Editing an Antibody Fv Against a Pseudomonadota Regulatory Protein

The target is a regulatory protein from Pseudomonadota, possibly one domain of a longer chain. The binder is an antibody Fv with two chains, VH and VL. The structures are models, and every shift in binding is a calculated prediction, not a measurement. Residues are numbered sequentially along each chain, not by an antibody scheme.

Target sequence: MRYSPEALMAFVETVSCGSFSAAARRLRKSQSTISTAIAHLEADLGFSLFDRSSRQPVLTEEGKRVLSYVQAILSASDRLDEVALTLSGETEARLTFVLSDTLHPDSLEELMVAV
Starting design: VH: EVHLVESGGGLVQPGRSLRLSCAASGFTDDTLSMHWVRQAPGKGLEWVSDIDVDDGNTGYADSVKGRFTVSRDNAKNSLYLQMNSLRGEDTAIYYCAKVGRGKRGSYSDAMDVWGQGTTVTVSS VL: DIQMTQSPILLSASVGDRVTITCRASQSVYRFLNWYQQRTNGSPRLLIYAASNLASGVPSRFSGSGSGTDFTLTINSLQPDDEADYYCQQARPAHPLTFGAGTRLEIK

Predicted structure:
Amino acid sequence: MRYSPEALMAFVETVSCGSFSAAARRLRKSQSTISTAIAHLEADLGFSLFDRSSRQPVLTEEGKRVLSYVQAILSASDRLDEVALTLSGETEARLTFVLSDTLHPDSLEELMVAV
Amino acid sequence: EVHLVESGGGLVQPGRSLRLSCAASGFTDDTLSMHWVRQAPGKGLEWVSDIDVDDGNTGYADSVKGRFTVSRDNAKNSLYLQMNSLRGEDTAIYYCAKVGRGKRGSYSDAMDVWGQGTTVTVSS
Amino acid sequence: DIQMTQSPILLSASVGDRVTITCRASQSVYRFLNWYQQRTNGSPRLLIYAASNLASGVPSRFSGSGSGTDFTLTINSLQPDDEADYYCQQARPAHPLTFGAGTRLEIK
């Protein structure tokens, strides 16, 4: 995947907070880490997401157009985490194992059928 | 887990003042902001005010600007709403709600915990 | 301010039905859109955040979709406990929060 999850989170949190420093506090990272992650994302995309000519970062027109797609990617990641947590809870009682590294949606479907 | 309990509602005359309180208990470390939302009898939800727990920035709906003041006491984990110059249209159940940090840094500007509400009636 | 328009205002359906509630924003809210349930005499309860994410403890028969201005809450296999009022709420940064007027779901 061209885009790191960390950079996608940095982008959306900066939009939500209205500043790189506030996003850094929410993500428990340094401001330079947030700013660098976003700059790398912009390089990978081939356009700027923020106009930095003013004190506060402002979404570019390109940034506005891609924001919903980035949010959708992060939502799918959160859903994967929820499924993985459910599988860990269900299997832990029967098998006394944690199989988080091997759990995915395909494996979940097969496991649920076998039960 | 977080519990929110509102208090301070009652019957008041127009032009008078009332102060609402919201006591937060339980695990509150992940709270980003606290909110007041009201619901007039037989009507829908209306956002009233919020306060950011980190920087203390406040916001207000236009219908209450200049009359209502939100504040928070960090030591007591309490949220307050000072309501001045009350009007009949301020009659509502007032809910306290909080927005949590969310998981893995995924934003959530959603009110994930709500209190039971406290009733304010403004009547001549 | 961003206006949120919900439809229908009133919905009547039977247990087991699939129902759909829509919410339209007057300008783009991207995916900063939440759904709440409020049962009679109860407090609001978060169902969906960020357009499509289920809140903790919400049954998987609830789902949300959409982005920009048009959003949908879907309830698959309606249950008696789903009788409630439903509200969408936008949370676009730098805008006052606003709710839709609500949709009342009645179970026949």

In its modelled pose, the starting design lies mostly against helical target surface. VL supplies much of the packing: Y30 covers target K64 and L67, R31 lies along S68, Q71 and A72, F32 meets V15 and Q71, and P93 touches V15 and S16. N53 hydrogen-bonds to target S75. On VH, L32 rests on target R26, Y107 sits against V12, R104 forms a salt bridge with D81, and S106 hydrogen-bonds to D78. VH R101 lies near target R28, although both are positively charged. Each variant below changes the best design so far, which at first is this one.

What does VH Y107L/VL R31F do, with one substitution in CDR-H3 and the other in CDR-L1?
Result: The modelled interaction gets much weaker, so the starting design stays in place. Y107 packs against target V12 and its backbone hydrogen-bonds to E13, while R31 spans S68, Q71 and A72 and makes a backbone hydrogen bond to Q71. The variant has no dependable pose, so its new contacts can't be read. One possible reason is that phenylalanine lacks arginine's long, polar reach across this mixed surface, but the two substitutions are not separated.

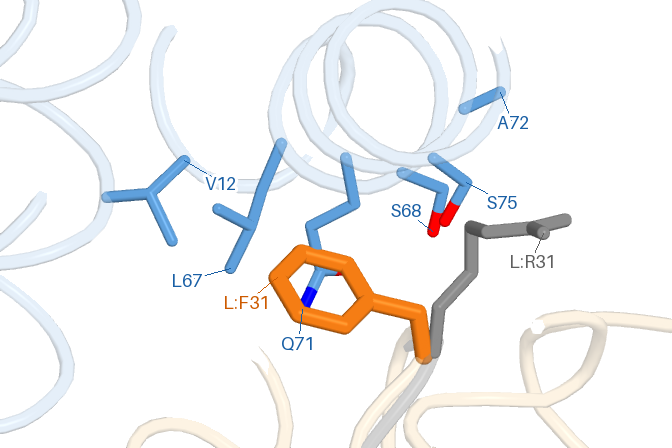
Close-up of VL R31F laid onto the starting design's pose, with the old side chain gray, the new one orange, and target residues V12, L67, S68, Q71, A72 and S75 blue. Each close-up shows one of several predicted models, with close polar atoms joined by dashes; the text follows the consensus of the predictions, so the two can differ.

How does VL F32Y/P93S fare, adding a hydroxyl to an aromatic ring in CDR-L1 and replacing a proline in CDR-L3?
Result: Predicted affinity falls sharply, and the best design so far is unchanged. Before the change, F32 packs on target V15 and Q71, and P93 on V15 and S16. No trustworthy placement emerges for either new residue. Both substitutions add polarity beside V15, which may suit that greasy side chain poorly, though neither is tested alone.

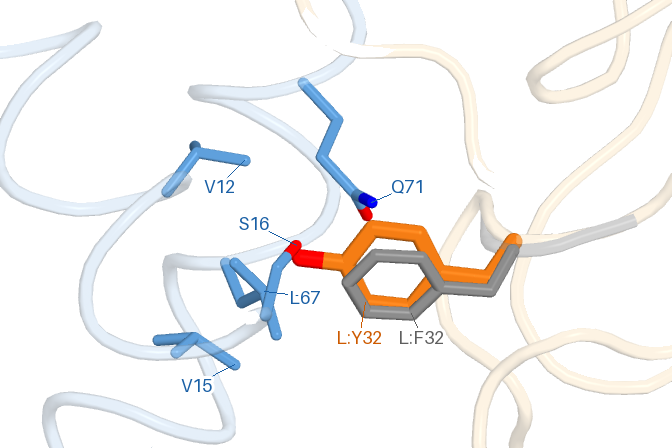
Close-up of VL F32Y laid onto the starting design's pose, near target residues V12, V15, S16, L67 and Q71.

Can two larger rings serve in CDR-L2, as VL N53H/L54F?
Result: This pair is strongly disfavored by the calculation and is not kept. N53 hydrogen-bonds to target S75 and packs against it, whereas L54 only grazes E82. The model doesn't settle on a reliable arrangement for the variant. The added bulk may disturb the small, polar match at S75, but the contacts can't confirm that.

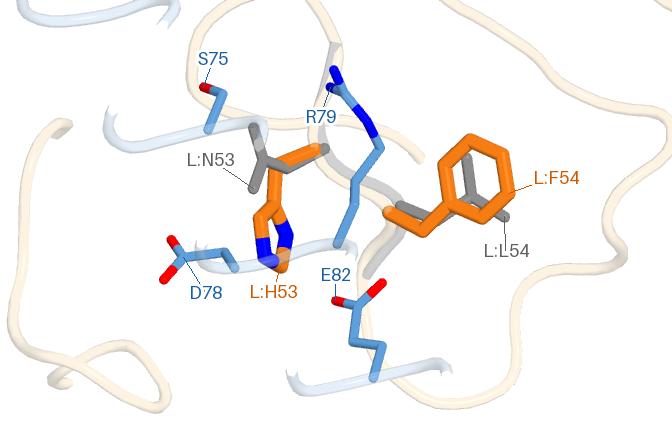
Close-up of VL N53H/L54F laid onto the starting design's pose, near target residues S75, D78, R79 and E82.

What if VH Y107A, a cut to a small side chain in CDR-H3, is paired with VL F32Y in CDR-L1?
Result: The variant is predicted to bind far more weakly, and the starting design remains the best. Y107 gives up its ring against target V12, while F32 gains a hydroxyl where it faces V15 and Q71. Again the pose is too uncertain to interpret. Added polarity at VL 32 is a plausible cause, but so is the lost tyrosine; this pair alone can't tell them apart.

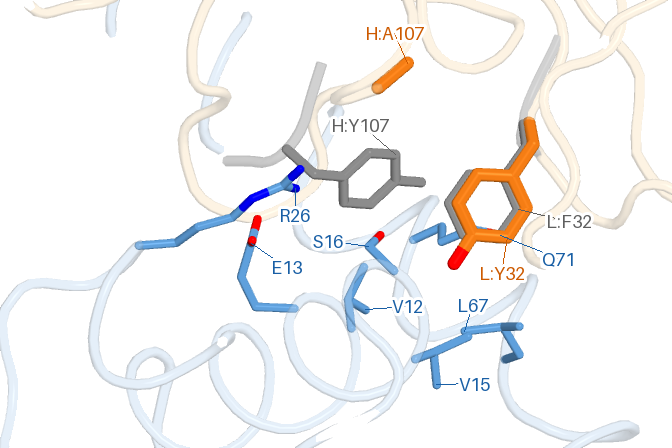
Close-up of VH Y107A/VL F32Y laid onto the starting design's pose, near target residues V12, E13, V15, S16, R26, L67 and Q71.

What does the same VH Y107A do beside VL R92Y, a substitution in CDR-L3?
Result: The pair is predicted to improve binding and becomes the best design so far. A107 makes only light contact with target V12, E13 and S16. R92 has no steady target contact, but Y92 packs on V15, and VL F32 now also reaches V12. The backbones of VH D29 and R104 gain hydrogen bonds to R28 and D78, while VL P93 loses its packing on V15 and S16. An aromatic ring probably suits V15 better than a charged arginine does. The gain belongs to the pair, but it shows that Y107A can sit in an improved design.

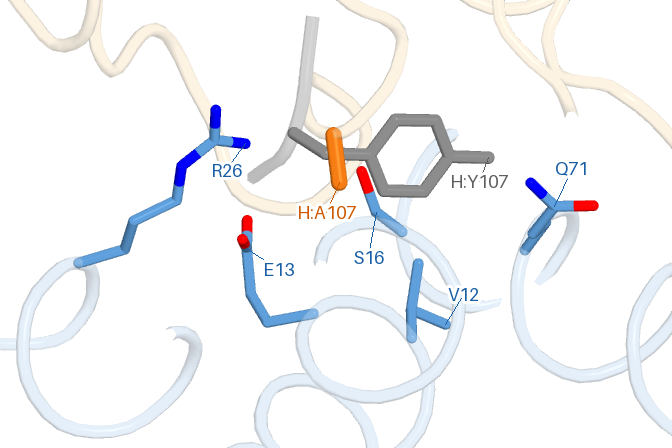
Close-up of VH Y107A near target residues V12, E13, S16, R26 and Q71.

How does VH K103H/R104V/VL Y30H behave, with two substitutions in CDR-H3 and one in CDR-L1?
Result: Predicted affinity falls, and the previous design is kept. K103 packs on target D78, but H103 only brushes M9 and D78. V104 keeps packing on L74 and the backbone hydrogen bond to D78, yet drops M9. H30 holds L67 but not K64. The pose also shifts: VH D54 gains a salt bridge with R28, while VL R31 loses its backbone hydrogen bond to Q71. Histidine's greater polarity may make it a poorer partner for L67 than tyrosine, though the three effects are entangled.

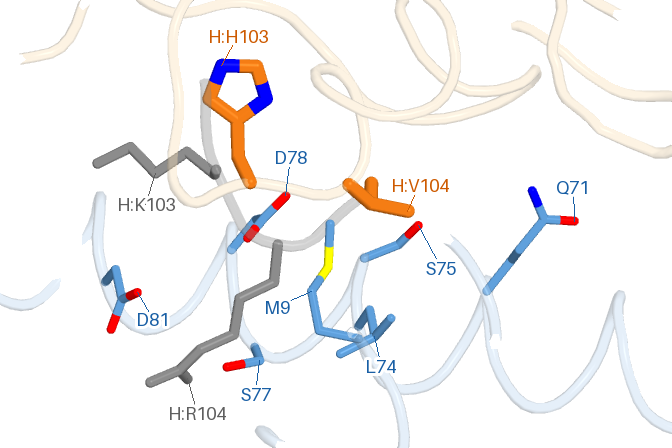
Close-up of VH K103H/R104V near target residues M9, Q71, L74, S75, S77, D78 and D81.

What follows from VH D109E in CDR-H3, which lengthens an acid, together with VL Y30F in CDR-L1, which removes a hydroxyl?
Result: The modelled interaction gets stronger, and both substitutions are carried forward. E109 preserves the salt bridge that D109 makes with target R26, and F30 still packs on K64 and L67. Because the listed contacts are the same before and after, they don't explain the gain. Losing a hydroxyl beside L67 may help, but the credit can't be divided.

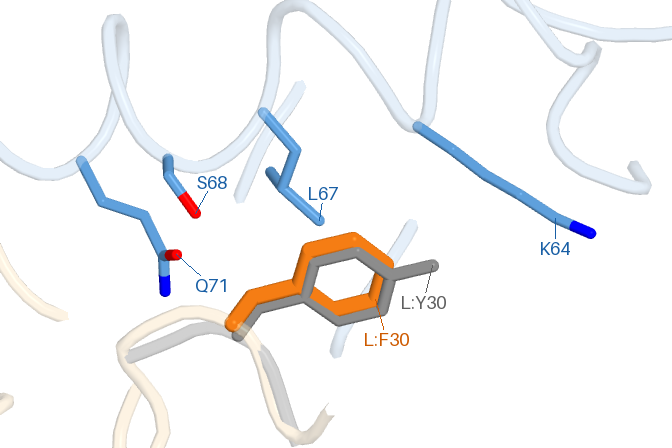
Close-up of VL Y30F near target residues K64, L67, S68 and Q71.

Does anything change with VH D54Y/R104Q, one substitution in CDR-H2 and one in CDR-H3?
Result: Predicted binding stays about the same, so the pair is not adopted. D54 scarcely touches target R25 and R26, whereas Y54 packs on both. R104 packs on M9, while Q104 instead makes a backbone hydrogen bond to D78. The new ring contacts may be offset by the loss of a negative charge beside two arginines.

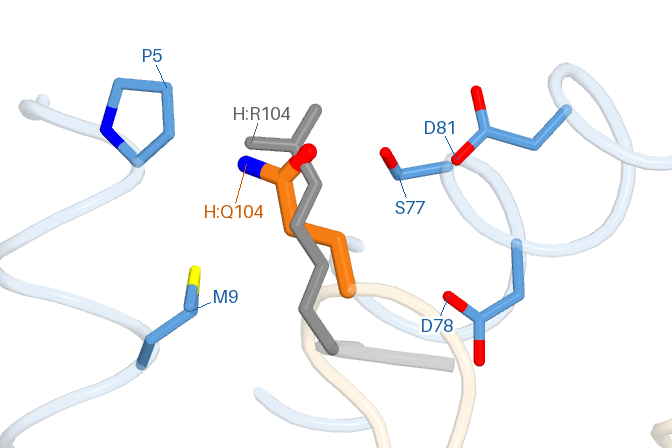
Close-up of VH R104Q near target residues P5, M9, S77, D78 and D81.

What happens when VH R104Q returns with VH G105S, its neighbor in CDR-H3, and VL A91S in CDR-L3?
Result: This variant is favored by the calculation and becomes the best design so far. Q104 packs on target L74 and D78 and makes a backbone hydrogen bond to D78. S105 has only slight contact with D78, and VL 91 has no steady target contact before or after. Nearby, VH K103 gains packing on M9 and a salt bridge with D81, and VL F30 reaches L59. In exchange, the D29 backbone loses its hydrogen bond to R28, and the R101 side chain loses one to the R26 backbone. The new pairing of opposite charges at D81 may contribute, but no single substitution earns the credit.

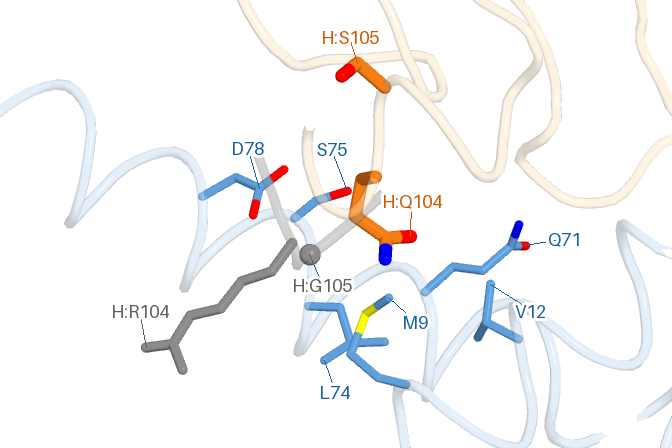
Close-up of VH R104Q/G105S, with the old binder laid onto the new pose, near target residues M9, V12, Q71, L74, S75 and D78.

Can shorter, neutral side chains work in VH R101N/VL R31N, in CDR-H3 and CDR-L1?
Result: The pair is predicted to impair binding severely and is set aside. R101 packs on target R28 despite their like charges, but N101 has no steady contact. N31 hydrogen-bonds to Q71 and packs there, yet loses S68 and A72. VL F32 also lets go of Q71. Shorter side chains probably can't span the same surface, though the two losses occur together.

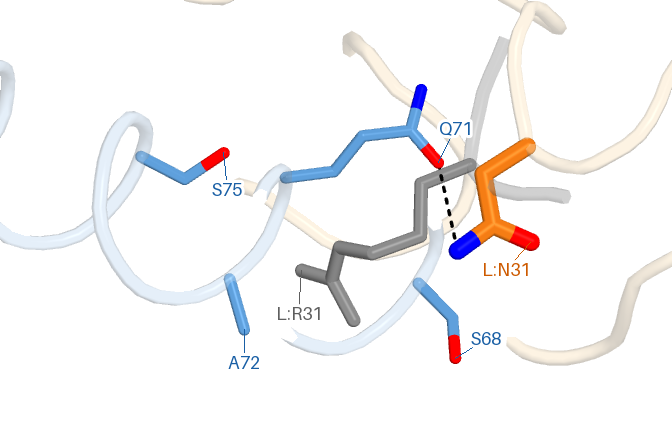
Close-up of VL R31N near target residues S68, Q71, A72 and S75.

What is the effect of VH R101H/VL Y49W/Y92F, in CDR-H3, the VL framework and CDR-L3?
Result: Predicted affinity drops steeply, leaving the best design so far as it was. H101 loses the contact with target R28, and W49 merely skims D78, where Y49 has a hydrogen bond. F92 still packs on V15. Elsewhere, VH K103 leaves M9 and VL F30 leaves L59. The shorter reach of histidine at VH 101 may matter, but the three substitutions can't be ranked.

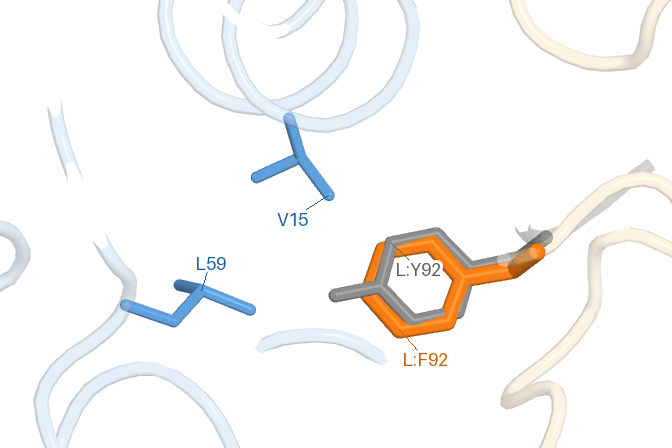
Close-up of VL Y92F near target residues V15 and L59.

How does the Fv respond to VH A107G in CDR-H3 and VL F30H in CDR-L1?
Result: The combination is predicted to bind much more weakly, and neither substitution is retained. G107 keeps the backbone hydrogen bond to target S16 and adds one to E13. H30 still packs on K64 and L67 but misses L59, and VH K103 loses M9. A more polar ring at VL 30 may fit this partly greasy patch less well, although A107G could also contribute.

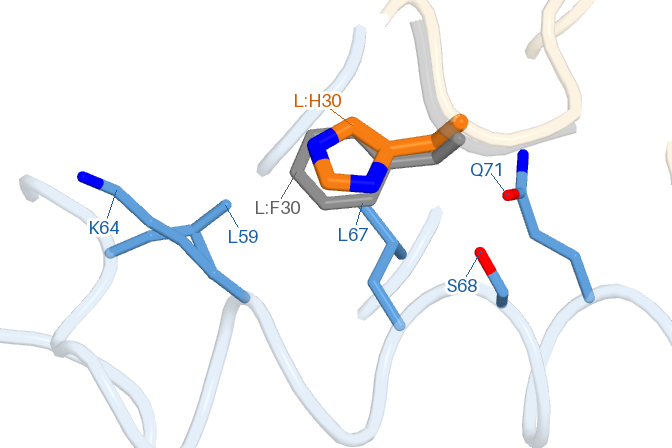
Close-up of VL F30H near target residues L59, K64, L67, S68 and Q71.

What does VH D55E/R101L/VL Y92W bring, in CDR-H2, CDR-H3 and CDR-L3?
Result: The modelled interaction weakens greatly, so the variant is dropped. D55 has a salt bridge with target R25, but E55 has no steady contact, even though it carries the same charge; VH D54 picks up a salt bridge with R25 instead. L101 loses R28, and VH L32 loses R26. W92 still packs on V15. Leucine is shorter than arginine, which may explain the gap at R28, but the overall loss is shared among three substitutions.

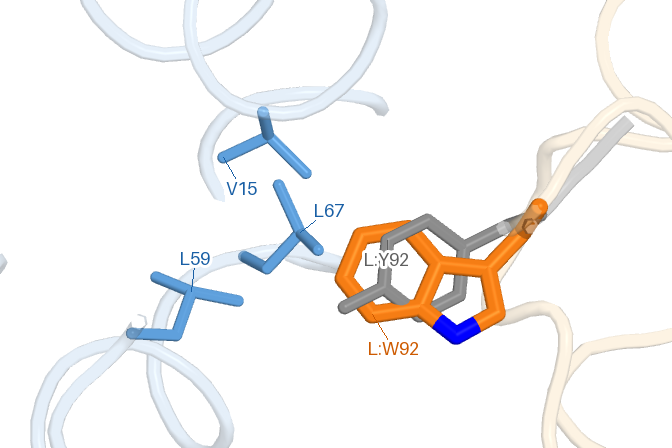
Close-up of VL Y92W near target residues V15, L59 and L67.

What about VL R31Q/F32N/Y49K, two neighbors in CDR-L1 and one framework residue?
Result: The calculation strongly disfavors this set, and the best design so far stands. R31 covers target S68, Q71 and A72, F32 packs on V12, V15, S16 and Q71, and Y49 hydrogen-bonds to D78. The model offers no firm pose for the replacements. Swapping F32's ring for a small polar group probably costs packing against the valines, but the other two changes may hurt as well.

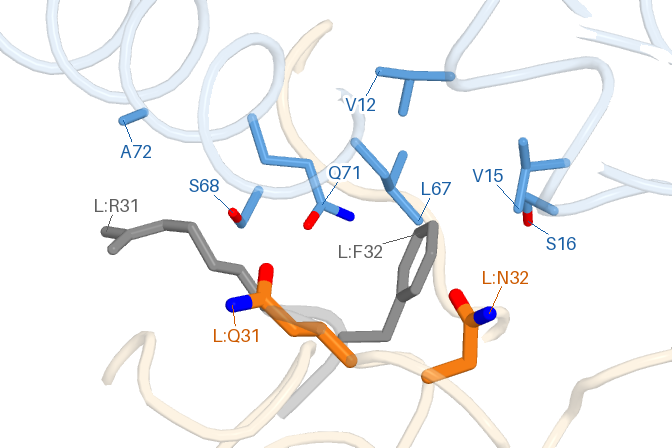
Close-up of VL R31Q/F32N near target residues V12, V15, S16, L67, S68, Q71 and A72.

How does VL F32S/Y92W do, shrinking a side chain in CDR-L1 and enlarging one in CDR-L3?
Result: Predicted binding falls heavily, and the pair is rejected. F32 packs on target V12, V15, S16 and Q71, and Y92 on V15. With no settled pose, the contacts of S32 and W92 remain unknown. Serine is too small and polar to replace phenylalanine's packing, which is a likely but unisolated cause.

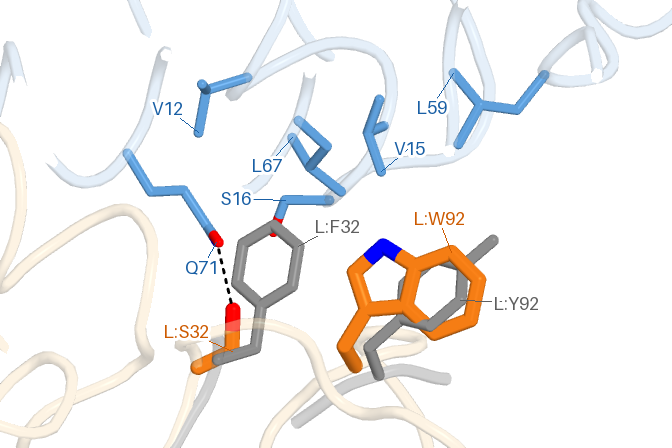
Close-up of VL F32S/Y92W near target residues V12, V15, S16, L59, L67 and Q71.

The best design overall is the one carrying VH R104Q/G105S/Y107A/D109E and VL Y30F/A91S/R92Y. Its predicted binding is far stronger than that of the starting design.

Final design: VH: EVHLVESGGGLVQPGRSLRLSCAASGFTDDTLSMHWVRQAPGKGLEWVSDIDVDDGNTGYADSVKGRFTVSRDNAKNSLYLQMNSLRGEDTAIYYCAKVGRGKQSSASEAMDVWGQGTTVTVSS VL: DIQMTQSPILLSASVGDRVTITCRASQSVFRFLNWYQQRTNGSPRLLIYAASNLASGVPSRFSGSGSGTDFTLTINSLQPDDEADYYCQQSYPAHPLTFGAGTRLEIK

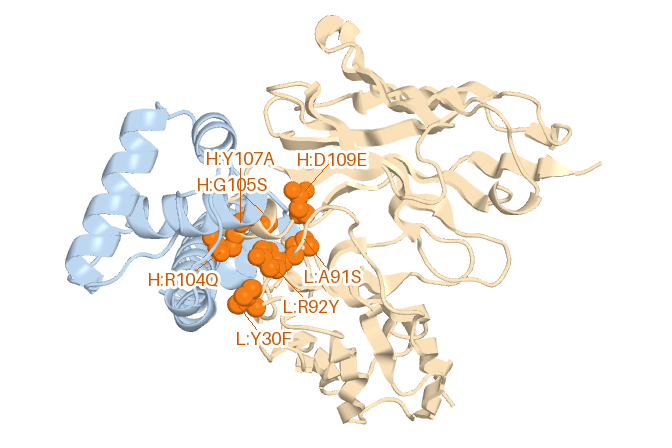
The whole final complex, with the target pale blue, the binder pale orange, and the side chains that differ from the start shown as orange spheres.

What does this target want from a binder? The predictions favor an aromatic, mostly nonpolar patch on VL. Phenylalanine at VL 32 packs on target V12, V15, S16 and Q71, and every variant with tyrosine, asparagine or serine there does much worse, always alongside other changes. At VL 30, phenylalanine covers L59, K64 and L67; both histidine variants lose ground. Tyrosine at VL 92 suits V15. Phenylalanine and tryptophan appear there only in poor combinations, so their own effects remain open.

Long arginines look worth keeping at VL 31, across S68, Q71 and A72, and at VH 101, beside R28. Every replacement tried at either position belongs to a much weaker variant, though never alone. Polar partners also matter: VL N53 meets S75, and VL Y49 meets D78.

Charge helps where it is opposite. The target's R25 and R26 pair with VH D55 and E109, and its D81 pairs with VH K103. Acid length is a local matter, since glutamate appears in an improved design at VH 109 but loses its contact at VH 55. At VH 107, a small alanine is compatible with the best design, and bulk is not required. The predictions advise against adding polarity at VL 32, shortening the two arginines, or judging any substitution by its contacts alone.